# Side-chain substitutions in a minibinder for a MarR family regulator

The surface this binder covers is mostly helical, with a few loop residues and a mix of charged and nonpolar side chains. It belongs to a DNA-binding transcriptional regulator of the MarR family, and the sequence shown may be just one domain of that protein.

Target sequence: MAVKTAEARLEEQWRDILSVHARTMCEIDRALHPHGLGASDFEVLDLLAAETPAEGDHCRVQNLVGRVHLSQSALSRLIGRLEKDGLVERSVCAEDRRGVWVALTAKGRALHAEVRPLQRAVLGRMLEGADG

Starting minibinder, 94 residues: SRRVVQRLADELEIALDEAQLELRARKGDIEPAAFEDIKRRLGEAESRVEGEQFDELVELLERLERDTPDEKLKPQIAHLRQLAEWAAEAKRAL

Backbone model:
């Protein structure tokens, strides 16, 4: 009896997490679509902004793996697309020639700053209800 | 443009992976025949994304959204439909 009740609570909690995540991603996509960004695009830009606070900073692509909700192949394709859009720039560091490094461009930083308040507003609305 | 189409296809692929995960999490709450039907139709959706058949994808997802009784899956299917509608529009603009 108690074990079955505890299992039911865990499964309900899991399903609630998935539902809130799906709805939140949908609302972020809706808010960012007019700016040419998807929710996943923003997640990468937001993490890069935090990891590269100064102009000229670089982040290893492998340091992003596991910190975004993307497979390694999906992340690679997304970074390539962001680079073609002029939002990020890939490079090979002279000191670490085996790794691929990525940085926000000035355009990428500007777009991130412009849309960050929109994304944070979505998080507030969606997660505030989930806390209740 | 081609880059917009690719962005939306990538987002669809990610959202489809998430819908498959949600479906598996709902297995015990969905009748087995319905579970297998939803699973099959999400697989068909994946094929439509790979083939860039977005008009067909929109129709498939509209029907799947109506046919799915599970209140937790419906938002994910609705998200997929919205992405598919944008992808169809973007491809027509090519």
């Amino acid at each position: 009896m108690a074990v079955k009740t505890a299992e039911a609570r865990l499964e309900e909690q899991w399903r609630d997490i998935l539902s809130v995540h799906a709805r939140t991603m949908c609302e972020i996509d809706r808010a960012l679509h007019p700016h040419g960004l998807g929710a996943s695009d923003f997640e990468v830009l937001d993490l890069l902004a935090a990891e590269t606070p100064a102009e000229g900073d670089h982040c290893r692509v492998q340091n992003l793996v596991g910190r975004v909700h993307l497979s390694q192949s999906a992340l690679s394709r997304l970074i390539g697309r962001l680079e073609k859009d002029g939002l990020v720039e890939r490079s090979v560091c002279a000191e670490d020639r085996r790794g691929v490094w990525v940085a926000l461009t000035a355009k990428g930083r500007a777009l991130h700053a412009e849309v960050r308040p929109l994304q944070r507003a979505v998080l507030g609305r969606m997660l505030e209800g989930a806390d209740g | 443009s081609r880059r917009v189409v690719q962005r939306l296809a990538d987002e669809l692929e990610i959202a489809l992976d998430e819908a498959q995960l949600e479906l598996r999490a709902r297995k015990g709450d969905i009748e087995p025949a319905a579970f297998e039907d939803i699973k099959r139709r999400l697989g068909e959706a994946e094929s439509r994304v790979e083939g860039e058949q977005f008009d067909e994808l929109v129709e498939l997802l509209e029907r799947l959204e109506r046919d799915t009784p599970d209140e937790k899956l419906k938002p994910q299917i609705a998200h997929l439909r919205q992405l598919a509608e944008w992808a169809a529009e973007a491809k027509r603009a090519l």

All structures and binding effects described here come from computer prediction, with nothing measured in a laboratory. Each candidate makes one substitution in the binder and is compared with the template, meaning the best design so far.

1. Problem: What happens with W86→Q, which trades tryptophan for glutamine on binder helix 4? Solution: Computed binding goes down, and the starting design remains the template. Neither version settles into a reliable position on the target, so contacts cannot explain the result. Losing a broad aromatic surface is one possible cause.

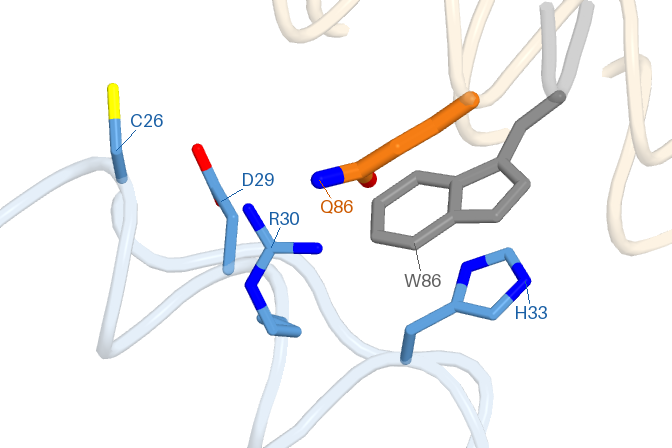
W86→Q with target C26, D29, R30 and H33, showing the old side chain in gray, the new one in orange and target residues in blue. Dashes in these pictures mark polar contacts in a single prediction; only those that persist from model to model count as bonds in the text.

2. Problem: Does E13→A, which removes a negative charge from helix 1, make a difference? Solution: Predicted binding stays about the same, so the template keeps E13. The alanine only grazes target R77, and the starting design's placement is too uncertain for a comparison of contacts.

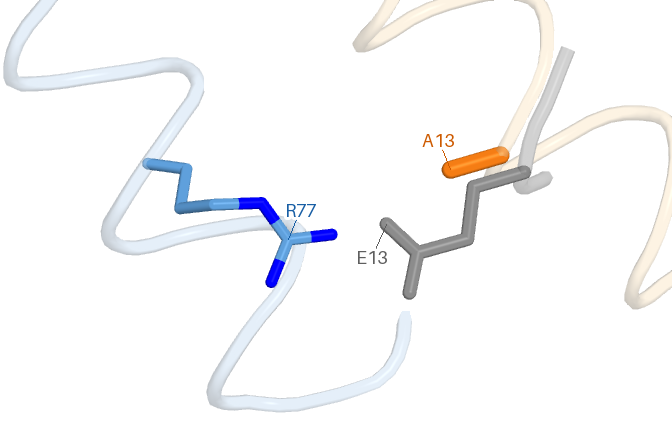
E13→A, shown with target R77.

3. Problem: How does R3→E, a charge reversal near the start of helix 1, fare? Solution: This candidate is predicted to bind more weakly and is set aside. The position may prefer a positive side chain to a negative one, but neither design is placed firmly enough to tie that idea to a contact.

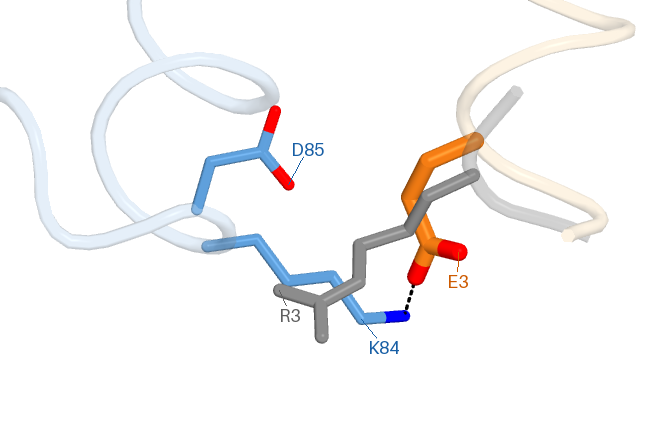
R3→E, shown with target K84 and D85.

4. Problem: What does W86→A do by cutting this helix 4 side chain back to a methyl group? Solution: It is predicted to diminish binding, so W86 stays. Again there is no dependable picture of the interface. Polar glutamine and small, nonpolar alanine both fall short, which suggests that the large ring itself is useful.

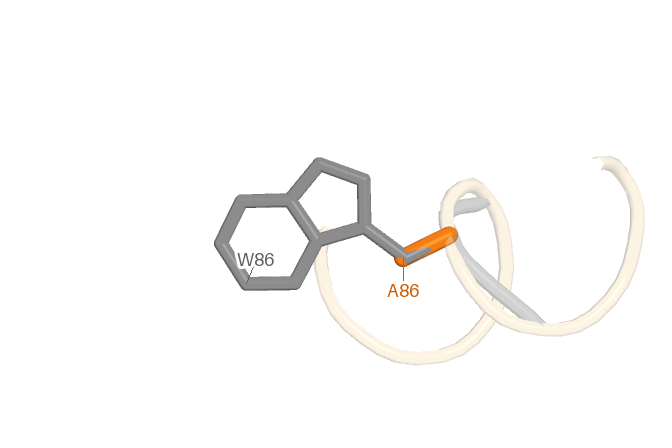
W86→A, with the old binder overlaid on the new pose and no target residue near enough to draw.

5. Problem: What follows from E18→F, which exchanges an acid for an aromatic ring on helix 1? Solution: Computed binding goes up sharply, and this candidate becomes the template. The binder previously had no well-defined position, but it now docks with F18 resting against target H21. A flat, nonpolar ring can lie against histidine without the cost of burying a charge, which plausibly anchors the helix.

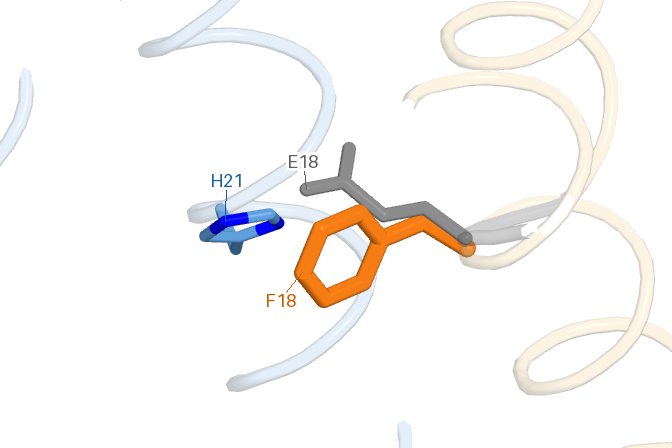
E18→F, shown with target H21.

6. Problem: What is the effect of E22→Y, one turn farther along helix 1? Solution: Computed binding is essentially unchanged, and E22 is retained. Glutamate and tyrosine both lean on target L18. The ring apparently offers that leucine little beyond what the carbon stem of glutamate already supplies.

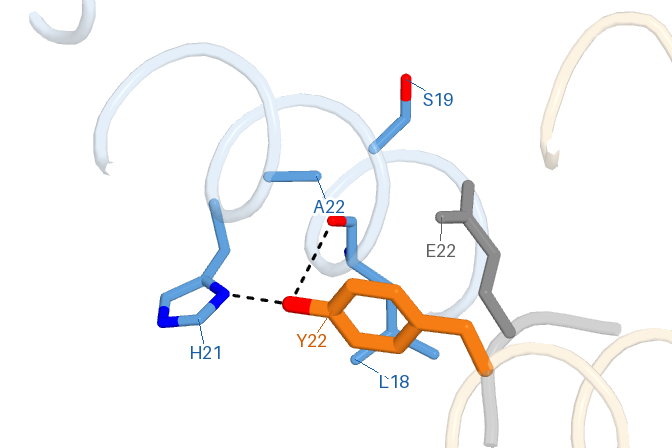
E22→Y, shown with target L18, S19, H21 and A22.

7. Problem: How does the design respond to Q82→R, which puts a longer, positive side chain on helix 4? Solution: It is predicted to bind far more weakly, so Q82 stays. The glutamine forms hydrogen bonds with target R30 and the backbone of target C26. Arginine loses both and brings its own positive charge close to R30. Exchanging hydrogen bonds for repulsion probably accounts for the drop.

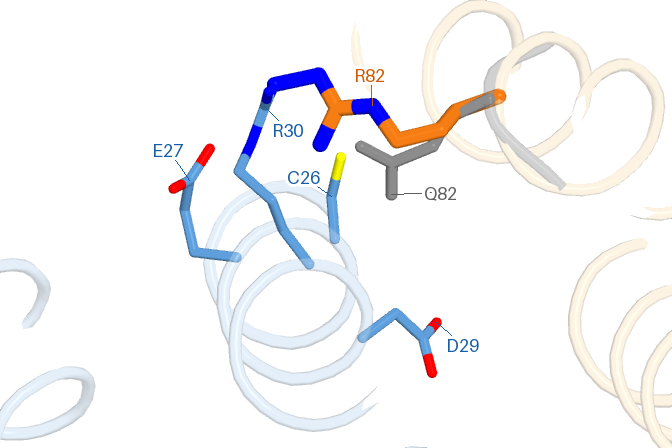
Q82→R, shown with target C26, E27, D29 and R30.

8. Problem: What comes of R7→W, which replaces a flexible, charged residue on helix 1 with a rigid aromatic one? Solution: Computed binding falls steeply, and the substitution is dropped. Binder R7 lies against target G36, L37 and R81 and makes a hydrogen bond to the G36 backbone. With tryptophan, the binder no longer has a reliable placement. The bulky ring may not fit against this target loop.

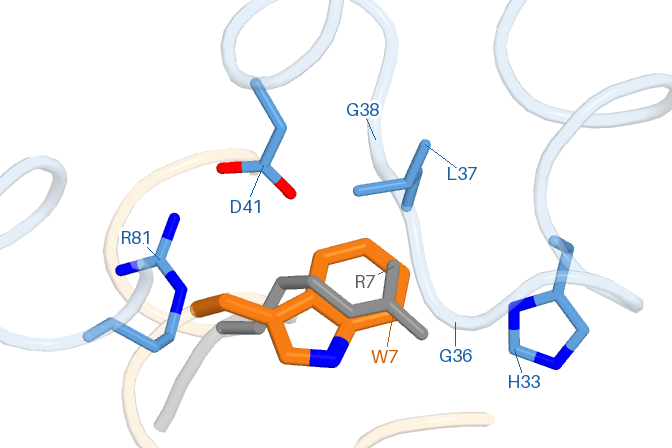
R7→W, shown with target H33, G36, L37, G38, D41 and R81.

9. Problem: Where does E13→K, a switch from negative to positive on helix 1, leave the design? Solution: The substitution is predicted to diminish binding and is not kept. In the current template, E13 forms a salt bridge with target R77, whereas lysine sets one positive charge beside another. Alanine was tolerated here, albeit in the starting design, so the added repulsion may matter more than the missing bridge.

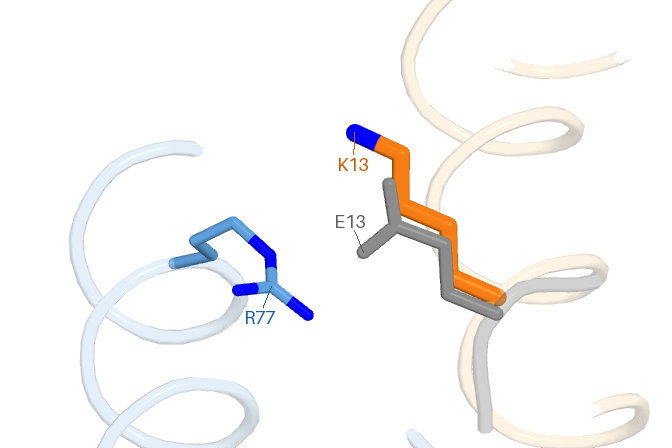
E13→K, shown with target R77.

10. Problem: What does R7→Q, which introduces a shorter, neutral side chain on helix 1, do? Solution: It is predicted to boost binding and joins E18→F in the template. Glutamine gives up the contacts with target G36, including the backbone hydrogen bond, but still touches target L37 and R81. Elsewhere, binder R3, D10 and I14 gain packing against target D85, L78 and A74, respectively. A modest, uncharged side chain may let the helix settle beside the positive R81 in a way that neither arginine nor tryptophan allows.

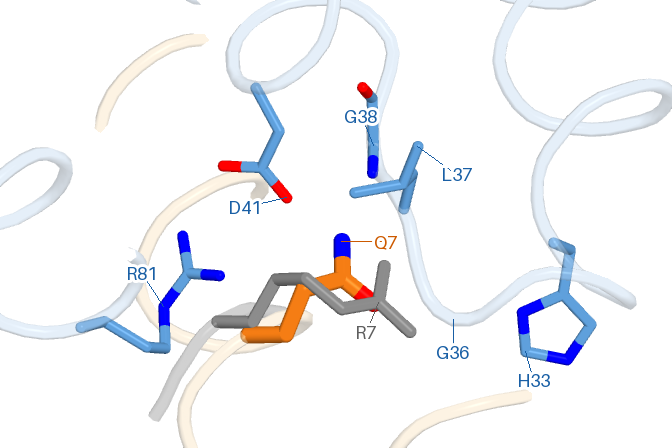
R7→Q, shown with target H33, G36, L37, G38, D41 and R81.

11. Problem: How does R26→A, which trims a long, positive side chain from helix 1, turn out? Solution: The candidate is predicted to bind much more tightly, so the template now carries R7→Q + E18→F + R26→A. Binder R26 presses against target R15, like charge against like, while alanine hardly reaches it. After the change, binder D70 forms a salt bridge with R15 and binder K72 rests against it. Binder E11 also gains a hydrogen bond to the backbone of target D41 and loses its packing with target D29. Removing the repulsion seems to free R15 for a more suitable partner.

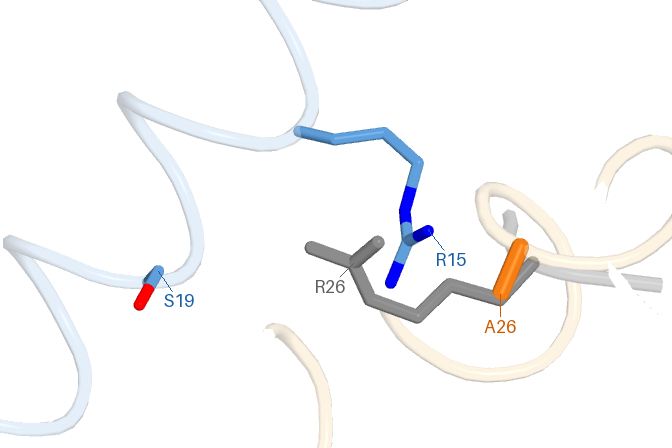
R26→A, shown with target R15 and S19.

12. Problem: What happens when E11→G removes a helix 1 side chain altogether? Solution: Computed binding goes down, and the template stands. Despite lying near the target's acidic D29 and D41, E11 fits against target G38 and S40, forming hydrogen bonds to the S40 side chain and the backbones of S40 and D41. Glycine holds no stable contact, and binder I14 loses touch with target L78. New contacts elsewhere, including a salt bridge from binder E22 to target R15, apparently cannot make up for that network.

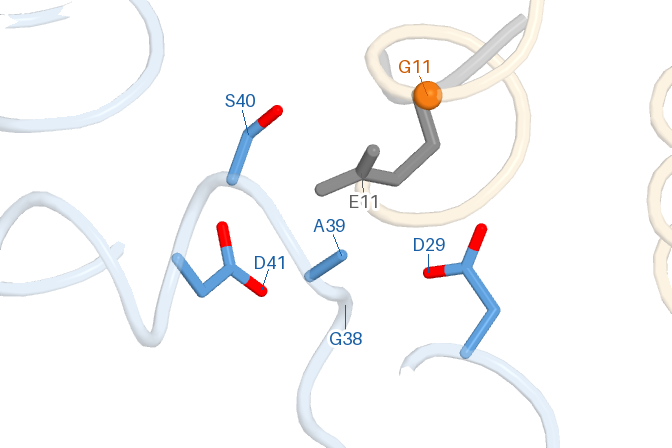
E11→G, shown with target D29, G38, A39, S40 and D41.

13. Problem: What is the result of D70→Y, which swaps a small acid for a large aromatic residue in a binder loop? Solution: Predicted binding weakens greatly, so D70 is kept. The aspartate's salt bridge with target R15 disappears, and tyrosine merely brushes that arginine. Binder K72 also loses its contact with R15, although the backbone of binder A25 gains a hydrogen bond to it. The likely lesson is that R15 is better served by a negative partner here.

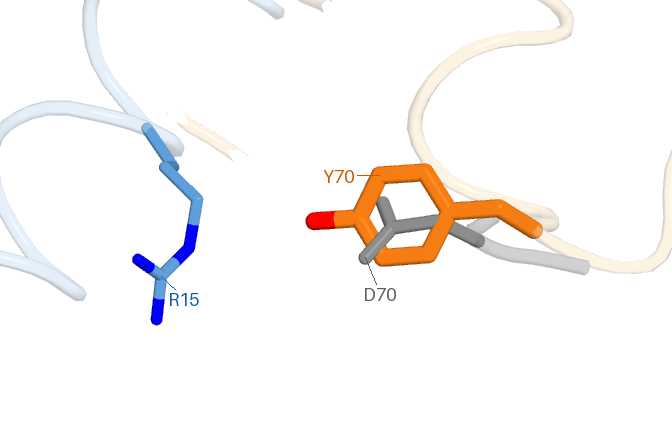
D70→Y, shown with target R15.

14. Problem: How does W86→R, which keeps a large side chain on helix 4 but makes it positive, compare? Solution: Weaker binding is predicted, and tryptophan remains. In this template W86 spreads across target D29, R30 and H33. Arginine still reaches R30 and H33, but it loses D29 and puts a like charge beside R30. Binder E11 also loses its hydrogen bond to the target D41 backbone. Repulsion may contribute, but the loss of aromatic packing is an explanation that also covers glutamine and alanine.

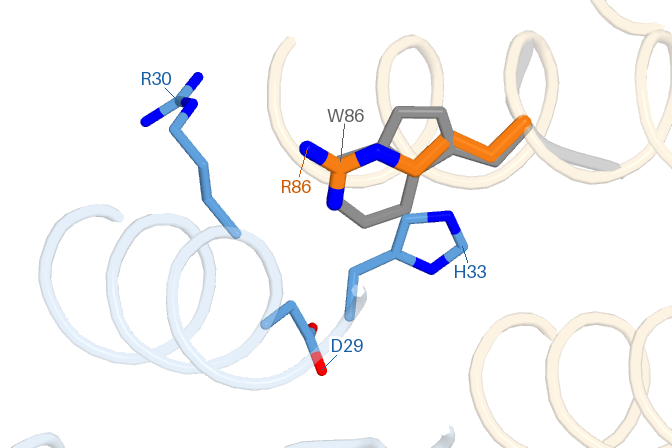
W86→R, shown with target D29, R30 and H33.

15. Problem: Does F18→Y, which adds a hydroxyl to the ring on helix 1, change anything? Solution: Computed binding holds roughly level, and the template keeps F18. Phenylalanine sits against target H21 and H69. Tyrosine preserves the H21 contact and trades the packing with H69 for a hydrogen bond to its backbone. The ring common to both residues appears to be the important feature.

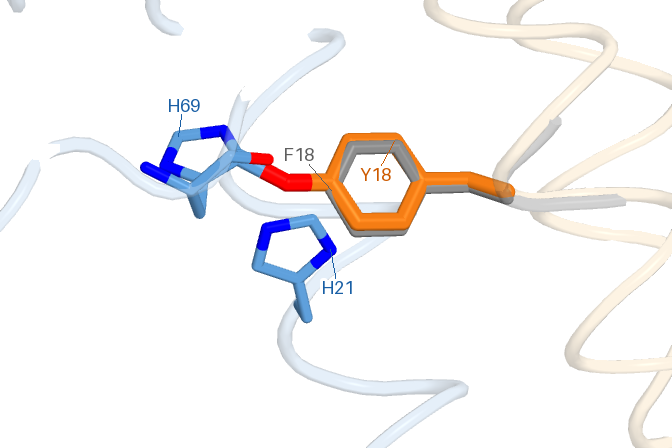
F18→Y, shown with target H21 and H69.

16. Problem: What does E11→T do by placing a short, branched, polar residue on helix 1? Solution: It is predicted to diminish binding severely and is discarded. Glutamate's hydrogen bonds to target S40 and D41 give way to a complex too uncertain to read. Threonine may be too short to make those bonds, and its branching is less suited to a helix, but no contacts are available to confirm either idea.

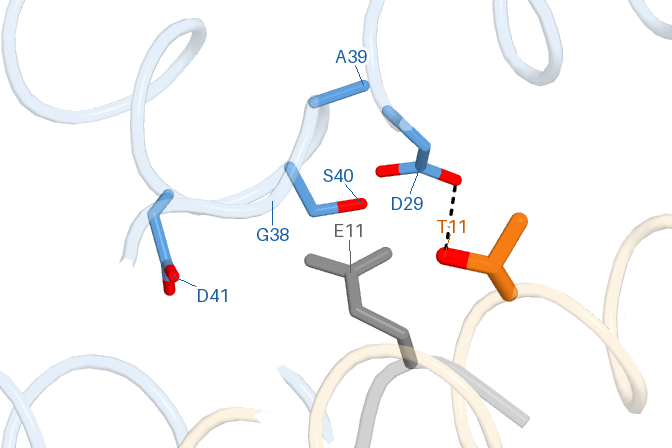
E11→T, shown with target D29, G38, A39, S40 and D41.

17. Problem: And what of E11→M, which offers similar length at that position without the charge? Solution: This candidate is predicted to bind much more weakly, so E11 stays. Methionine touches target D29 and G38 but makes none of glutamate's hydrogen bonds. Binder Q7 gains hydrogen bonds to target G36 and D41, yet binder D10 and I14 lose target L78, and binder Q82 loses its bond to the target C26 backbone. Together with glycine and threonine, this suggests that the carboxylate's hydrogen bonds outweigh the cost of the nearby acids.

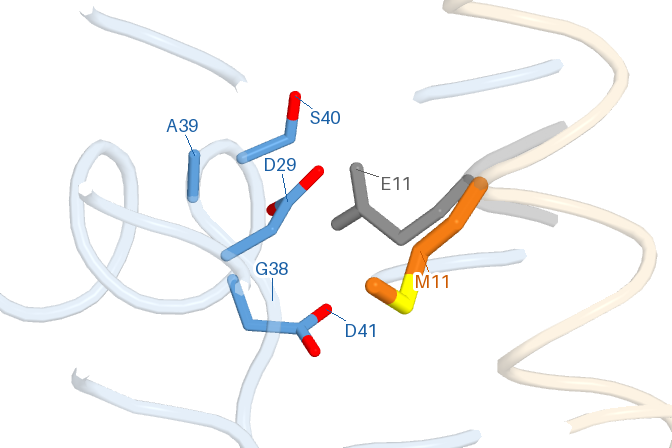
E11→M, shown with target D29, G38, A39, S40 and D41.

18. Problem: How does R3→K, which exchanges one positive residue for another on helix 1, perform? Solution: There is no appreciable change in computed binding, and R3 is retained. Both residues form a salt bridge with target D85. Lysine also nestles against D85, and binder K72 gains a salt bridge with target E12, without evident benefit. Given the earlier result with glutamate, the charge here probably matters more than which residue carries it.

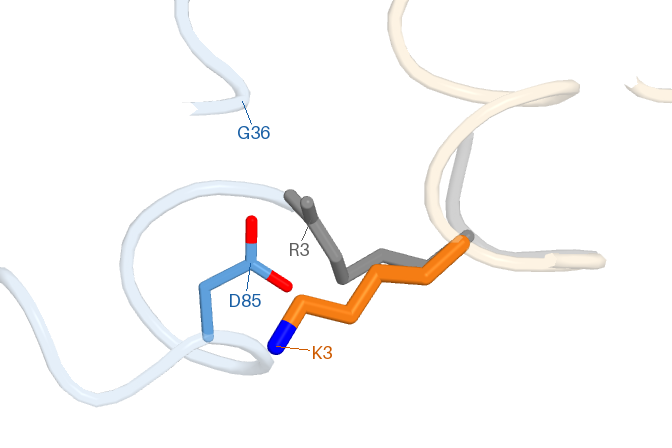
R3→K, shown with target G36 and D85.

The best design overall is candidate 11, which carries R7→Q + E18→F + R26→A. It is predicted to bind far more tightly than the starting design, and its interface is modelled with confidence.

Final sequence: SRRVVQQLADELEIALDFAQLELRAAKGDIEPAAFEDIKRRLGEAESRVEGEQFDELVELLERLERDTPDEKLKPQIAHLRQLAEWAAEAKRAL

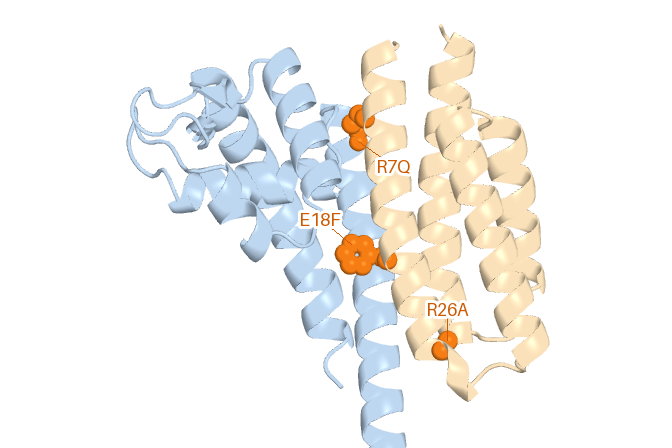
The whole final complex, with the target in pale blue, the binder in pale orange and the side chains changed by R7→Q + E18→F + R26→A as orange spheres.

So what does this target want from a binder? Along binder helix 1, the predictions favor an aromatic ring at position 18, either phenylalanine or tyrosine, against target H21 and H69. They favor glutamate at 11 for hydrogen bonds to target S40 and D41, a modest neutral residue such as glutamine at 7, and a positive charge at 3 opposite target D85. In the final model, binder I14 also covers target L70, A74 and L78, and binder D10 pairs with target R77 and R81, although neither position is varied here.

On binder helix 4, the predictions favor glutamine at 82 for its hydrogen bonds and tryptophan at 86 for broad packing over target D29, R30 and H33. Around target R15, they favor a small, uncharged residue at binder position 26 and an acid at binder loop position 70. Binder position 22 looks more permissive, accepting glutamate or tyrosine.

The main thing to avoid is a positive charge aimed at the target's arginines, as at binder positions 13, 26, 82 and 86. The predictions also disfavor tryptophan at 7 and tyrosine at 70. Nearby like charges are not enough reason to replace a residue, however: binder E11 sits close to target acids, yet every replacement tried lowers computed binding, so check what hydrogen bonds a side chain makes before removing it.